Designing a minibinder against bacterioferritin

A binder that lies across protein helices has to cover their hydrophobic side chains while accommodating the polar and charged groups among them, which give up water when buried. The target here, bacterioferritin from Geobacteraceae, posed that problem on a surface built from helices and an adjoining loop. All structures and outcomes described here were predicted by computation, and none was measured in an experiment.

The target sequence was: MKGNEKIIEHLNARLAEELTAINQYFVHAEMCENWGYERLHGIIRKRSIDEMKHAEKLIARILFLDGKPIVSNLNKVHIGAEVPKMHENDHSAEEMAIRGYNESIRLSVEVGDNGTRELLESILKDEEDHIDLIEAQLDQINQMGVQNYLVEQID

The starting binder, 70 residues long, was: DDKAPERLLRIVIDEAKEKLKKSDDKEEILEQYGPSLFVLLHYAIEYSDNAEELVEEVREVLEEIIKELQ

Structure prediction before any mutation:
Amino acid sequence: MKGNEKIIEHLNARLAEELTAINQYFVHAEMCENWGYERLHGIIRKRSIDEMKHAEKLIARILFLDGKPIVSNLNKVHIGAEVPKMHENDHSAEEMAIRGYNESIRLSVEVGDNGTRELLESILKDEEDHIDLIEAQLDQINQMGVQNYLVEQID
Amino acid sequence: DDKAPERLLRIVIDEAKEKLKKSDDKEEILEQYGPSLFVLLHYAIEYSDNAEELVEEVREVLEEIIKELQ
């Protein structure tokens, strides 16, 4: 089906963000595993896999609209040297993604593309779950201190 | 879903192969596709029924890129 060109541009912008998040979360997960924080490794690894599922859904929608998926467009990754900075950078990535999804949802409503709106709303919910967890982790660091927080991440 | 990394990896492999047919700028192709190929392969081989095939496909793409850079 021939889709709205601006919608396809927005879907590709969200796809670039998803591919970028996949890579950023991979690096953070592997750094945590290297330090022996296996619980953090599992959490962040799962988040990276979630972003792969979002990328798949975006690609499928772009193809349905007779658009071309762009899987080669990566934005900057932001790697933290320590766990608190990793969480801050990942929080910023999720916050920017949520803003982008809300902007793309607004466009889908404006042009009357309810299929895209429904898809983007489902992905937005996942991103809100991601940021909610990251905020809880940052709150734990603030309440118990980073050393106590990290002890709980070892297994 | 345990198979999502493999499904996305196959899409990225196909796009990288198509780009190699249409472009001589191998360094750009490595920058555009290399990180995703590596990360997706890392996760895909853990649960894939086709791990040897995936490794071979990624190897072929990367070798084609690297051969032209040397």

The binder's first helix lay along the target from Met52 to Ile59 and reached Val71 in the loop. Its second helix covered target Phe26, Arg45 and Met52, and met the loop at Ser72 and Leu74. Each variant was made from the best design so far, called the parent, and compared with it.

Changing valine 39 to threonine, in the binder's second helix, gave a variant that ranked higher. Valine had rested against target Phe26. Threonine kept that contact, reached target Ile22 and Asn23, and formed a hydrogen bond to Asn23. Elsewhere, binder Ser36 and His42 gained hydrogen bonds to target Asn23 and Glu30 respectively, while binder Ala4 eased away from target Lys53. Threonine resembles valine with a hydroxyl in place of a methyl, so it probably satisfied the target's amide without needing more room. This variant became the parent.

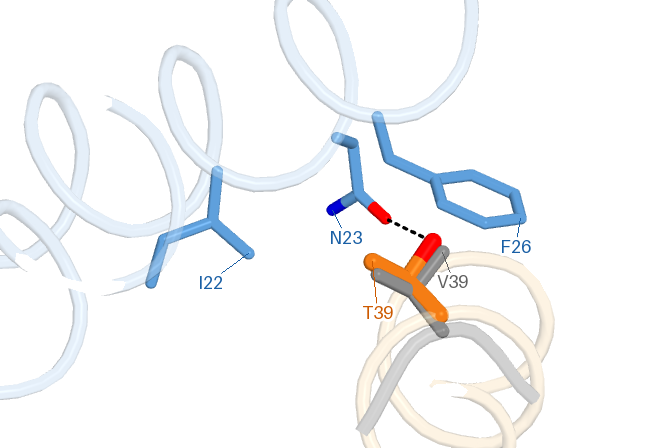
Valine 39 to threonine, with the old side chain in gray, the new one in orange, and target Ile22, Asn23 and Phe26 in blue. Dashes in these pictures mark polar contacts in a single prediction; the description keeps to bonds found in a majority of the models.

Leucine 8 to methionine, together with proline 35 to glutamate, ranked lower. In the first helix, Met8 kept leucine's contacts with target Met52 and Ala55 and extended to Glu56 and Ile59. In the second, Glu35 lay against target Asn23, whereas proline had covered Leu74. Binder Ala4 and Tyr47 picked up contacts, but binder Val12 lost target Val71 and binder Thr39 lost target Ile22. The hydrophobic packing given up may have outweighed the gains, though neither substitution could be blamed alone.

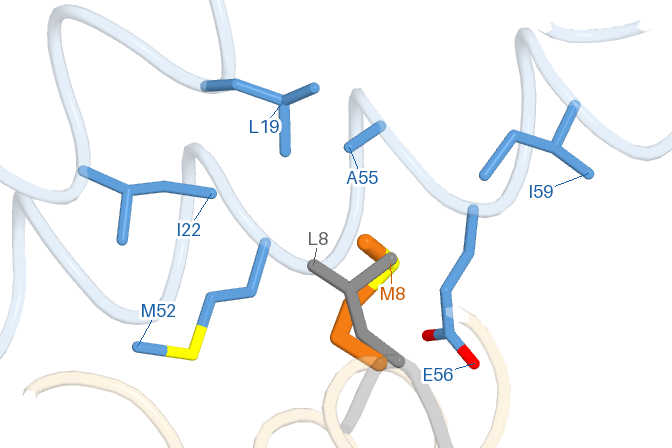
Leucine 8 to methionine, shown with target Met52, Ala55, Glu56 and Ile59.

A variant combining leucine 8 to tyrosine with glutamate 46 to glutamine ranked far lower. It could not be placed reliably on the target, so there were no new contacts to examine. Tyrosine may have been too bulky for leucine's place against target Met52 and Ala55, and neutral glutamine could not preserve the salt bridge to target Arg45. Either change could have been responsible.

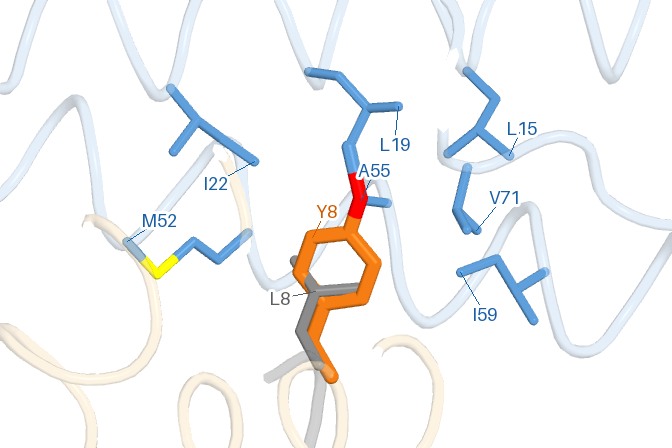
Leucine 8 to tyrosine, among target Leu19, Ile22, Met52, Ala55 and Ile59.

With tyrosine 43 to leucine, in the second helix, the design ranked far lower. The tyrosine had spread across target Phe26, Arg45, Ser48 and Met52. Leucine no longer reached Ser48, and the hydrogen bond between binder His42 and target Glu30 also disappeared. A flat ring probably filled this space better than a shorter, branched side chain could.

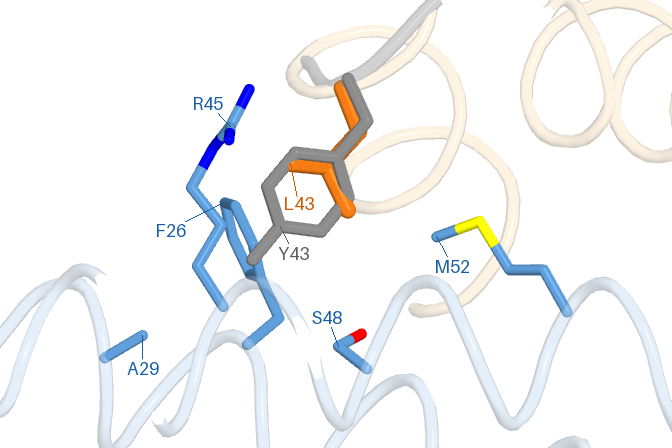
Tyrosine 43 to leucine, beside target Phe26, Arg45, Ser48 and Met52.

Tyrosine 33 to phenylalanine was paired with threonine 39 to valine, and the variant ranked lower. Either ring at binder position 33 lay against target Ser72. Valine at 39 retained target Phe26 but lost Ile22 and Asn23, hydrogen bond included. Because this reversed the earlier favorable substitution, it was the likelier cause.

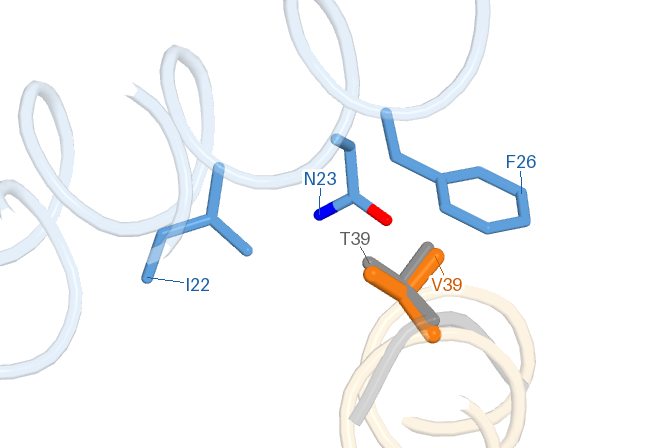
Threonine 39 to valine, with target Ile22, Asn23 and Phe26.

The single substitution of threonine 39 to isoleucine ranked far lower. No dependable arrangement of the complex emerged. Isoleucine lacks the hydroxyl that had bonded to target Asn23, and its extra bulk may have crowded target Ile22 and Phe26, which would explain why it fared worse than valine had.

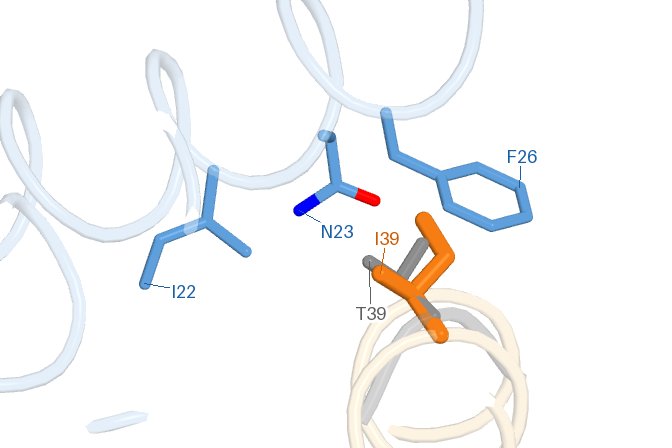
Threonine 39 to isoleucine, near target Ile22, Asn23 and Phe26.

Shortening leucine 40 to valine, in the second helix, ranked lower than the parent. Both side chains touched target Met52. The contacts changed in the first helix instead, where binder Val12 lost target Val71 and binder Ala4 regained target Lys53. The smaller residue may have altered how the helices sat, but the contacts offered no clear explanation.

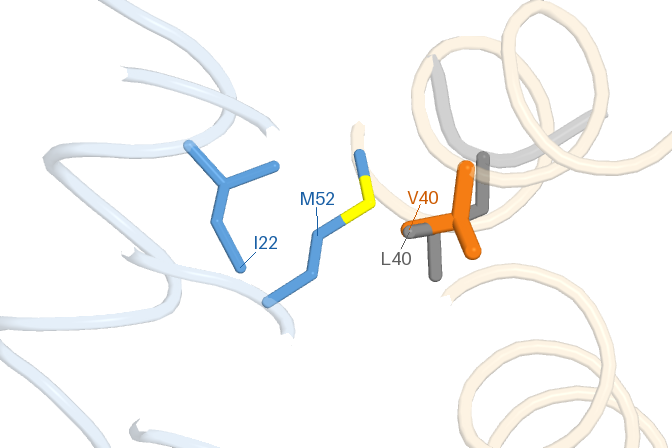
Leucine 40 to valine, next to target Met52.

Changing tyrosine 47 to proline left the ranking about the same. This second-helix tyrosine had only grazed target Arg45, and proline made no consistent contact. The position apparently contributed little and tolerated even a residue that often disturbs helices. The parent was retained.

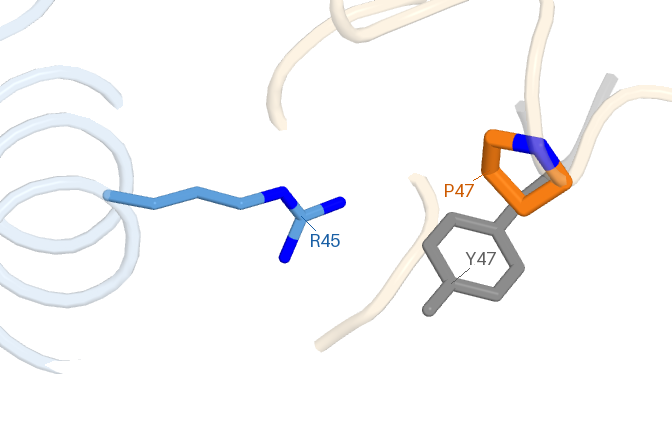
Tyrosine 47 to proline, shown with target Arg45.

Alanine 4 to leucine, near the start of the first helix, ranked higher. Alanine had scarcely reached target Lys53 and Glu56, whereas leucine settled against both and against Met52. Packing on target Glu56 passed from binder Arg7, which kept its salt bridge, to binder Leu8, and binder His42 lost its hydrogen bond to target Glu30. Lysine and glutamate have hydrocarbon stems beneath their charged tips, and leucine probably profited from covering these along with the methionine. The new parent carried Leu4 and Thr39.

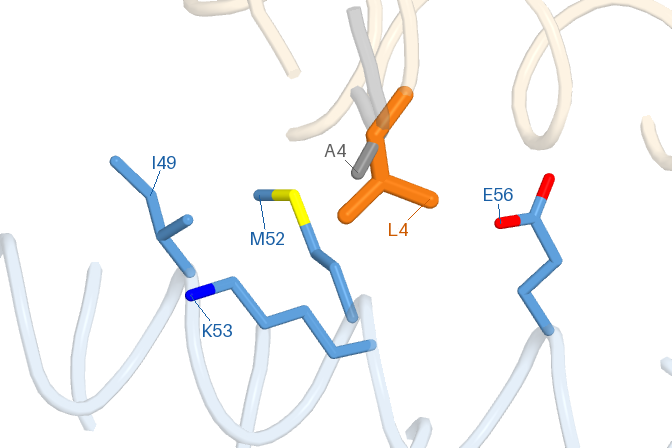
Alanine 4 to leucine, with target Ile49, Met52, Lys53 and Glu56.

When arginine 7 to leucine was combined with serine 36 to proline, the design ranked far lower. Its position on the target could not be predicted with confidence. Leucine could not form arginine's salt bridge to target Glu56, and proline lacked the hydroxyl of the serine that had bonded to target Asn23. Proline may also have distorted the second helix, but these effects could not be separated.

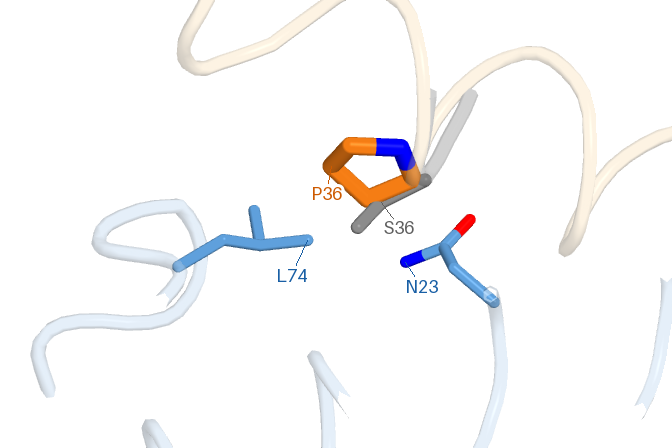
Serine 36 to proline, near target Asn23 and Leu74.

The variant changing leucine 4 to phenylalanine ranked far lower. Leucine had fitted against target Met52, Lys53 and Glu56, but the ring only brushed Met52, and binder Leu8 lost its contact with target Glu56. Taken with the alanine result, this suggested that the position needed enough length to reach the target, in a shape that a rigid ring could not supply.

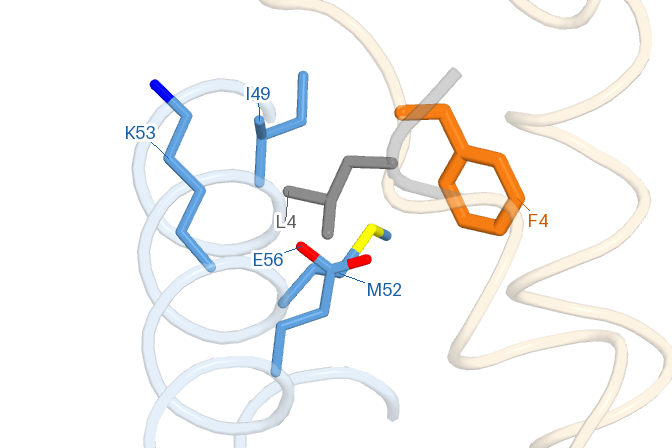
Leucine 4 to phenylalanine, beside target Ile49, Met52, Lys53 and Glu56.

Arginine 7 to asparagine, in the first helix, ranked far lower than the parent. A hydrogen bond to target Glu56 replaced the salt bridge, and binder Tyr47 gained a hydrogen bond to target Arg45. These evidently did not compensate, which suggested that arginine's charge and reach mattered. The same loss could have contributed to the earlier result with leucine at this position.

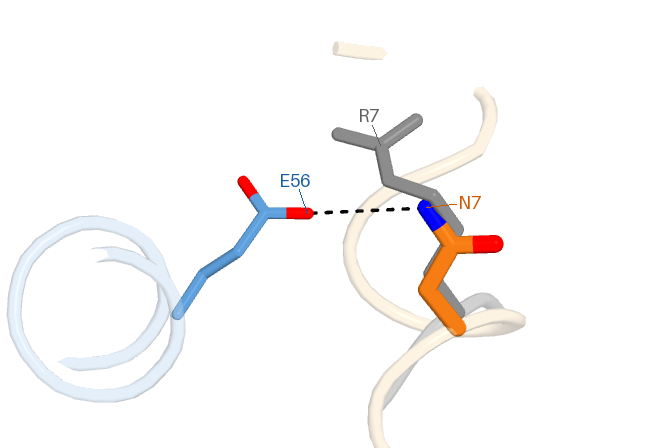
Arginine 7 to asparagine, with target Glu56.

A variant carrying glutamate 15 to glutamine and tyrosine 43 to phenylalanine ranked higher. In the first helix, Gln15 gave up glutamate's salt bridge to target Lys68, stayed against Val71, and formed hydrogen bonds to the target backbone at Pro69 and Val71. An amide can donate hydrogen bonds to a loop's exposed carbonyls, which a carboxylate cannot do. Binder Phe43 kept target Phe26, Arg45 and Met52 and added Ile49. This comparison alone could not divide the credit, and both substitutions passed into the new parent.

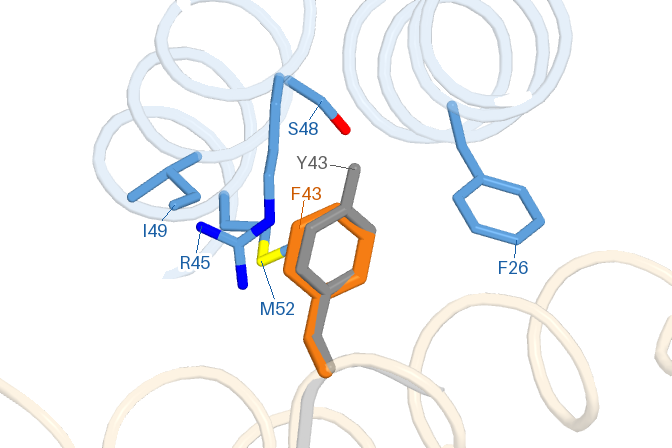
Tyrosine 43 to phenylalanine, among target Phe26, Arg45, Ser48, Ile49 and Met52.

Glutamate 31 to aspartate, made with phenylalanine 43 to isoleucine, ranked far lower. Either acid at position 31, in the binder's second helix, only skimmed target Leu74. Isoleucine at 43 held on to target Phe26 and Met52 but lost Arg45 and Ile49, making removal of the ring the more plausible cause.

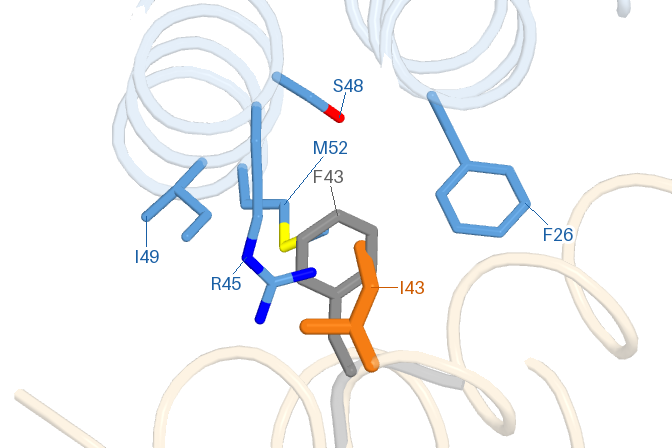
Phenylalanine 43 to isoleucine, with target Phe26, Arg45, Ile49 and Met52.

Pairing valine 12 to isoleucine with phenylalanine 43 to leucine produced a design that ranked far lower. Binder Ile12 touched target Val71 as valine had, while binder Leu43 lost target Arg45 and Ile49. An effect of Ile12 could not be excluded, but leucine at 43 had already fared badly alone, again pointing to a need for an aromatic ring.

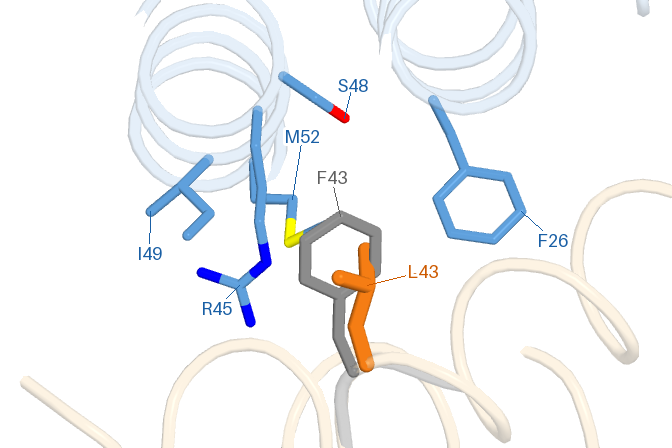
Phenylalanine 43 to leucine, near target Phe26, Arg45, Ile49 and Met52.

Returning phenylalanine 43 to tyrosine ranked lower. The ring stayed on target Phe26, Arg45 and Met52 but exchanged Ile49 for Ser48. With binder Gln15 unchanged, this comparison isolated a preference for phenylalanine, perhaps because a ring without a hydroxyl sat more comfortably beside the target's nonpolar Ile49. The parent kept Phe43.

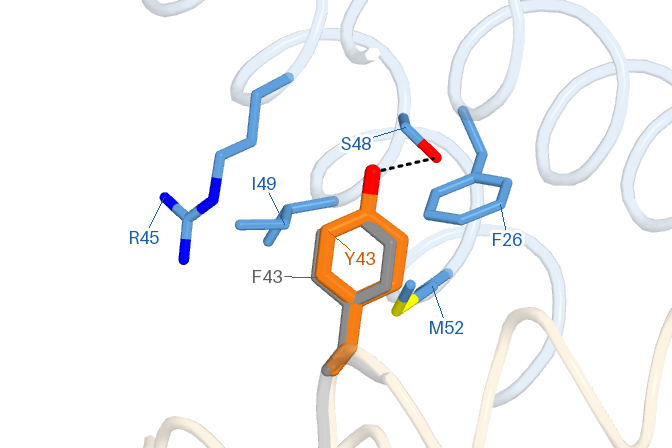
Phenylalanine 43 to tyrosine, beside target Phe26, Arg45, Ser48, Ile49 and Met52.

The best design overall combined alanine 4 to leucine, glutamate 15 to glutamine, valine 39 to threonine and tyrosine 43 to phenylalanine. It ranked far higher than the starting binder, and its interface was predicted with confidence.

Its sequence was: DDKLPERLLRIVIDQAKEKLKKSDDKEEILEQYGPSLFTLLHFAIEYSDNAEELVEEVREVLEEIIKELQ

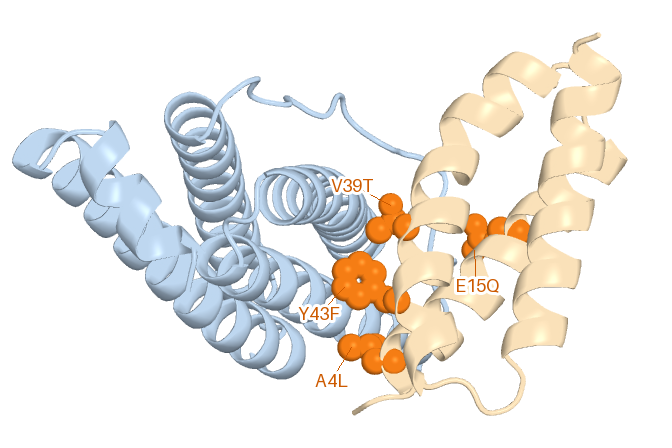
The whole final complex, with the target in pale blue, the binder in pale orange, and the side chains that differ from the start as orange spheres.

The predictions favored a binder that covered target Phe26 and Met52 with hydrophobic side chains of matching shape. Binder position 43 called for an aromatic ring, preferably phenylalanine. Leucine was preferred to alanine or phenylalanine at position 4, and to valine at 40. Leucine also remained at 8, although its replacements were tested only alongside other substitutions.

Around that center, the predictions favored specific polar partners: a small hydroxyl-bearing threonine at binder position 39 for target Asn23, and a long, positive arginine at 7 for target Glu56. The best design also paired binder Gln15 with the target's loop backbone, binder Ser36 with target Asn23, and binder Glu46 with target Arg45, though their separate contributions were not established. The clearest things to avoid in the binder were an aliphatic side chain at 43, a bulky ring at 4, a purely hydrophobic residue at 39 and a neutral one at 7.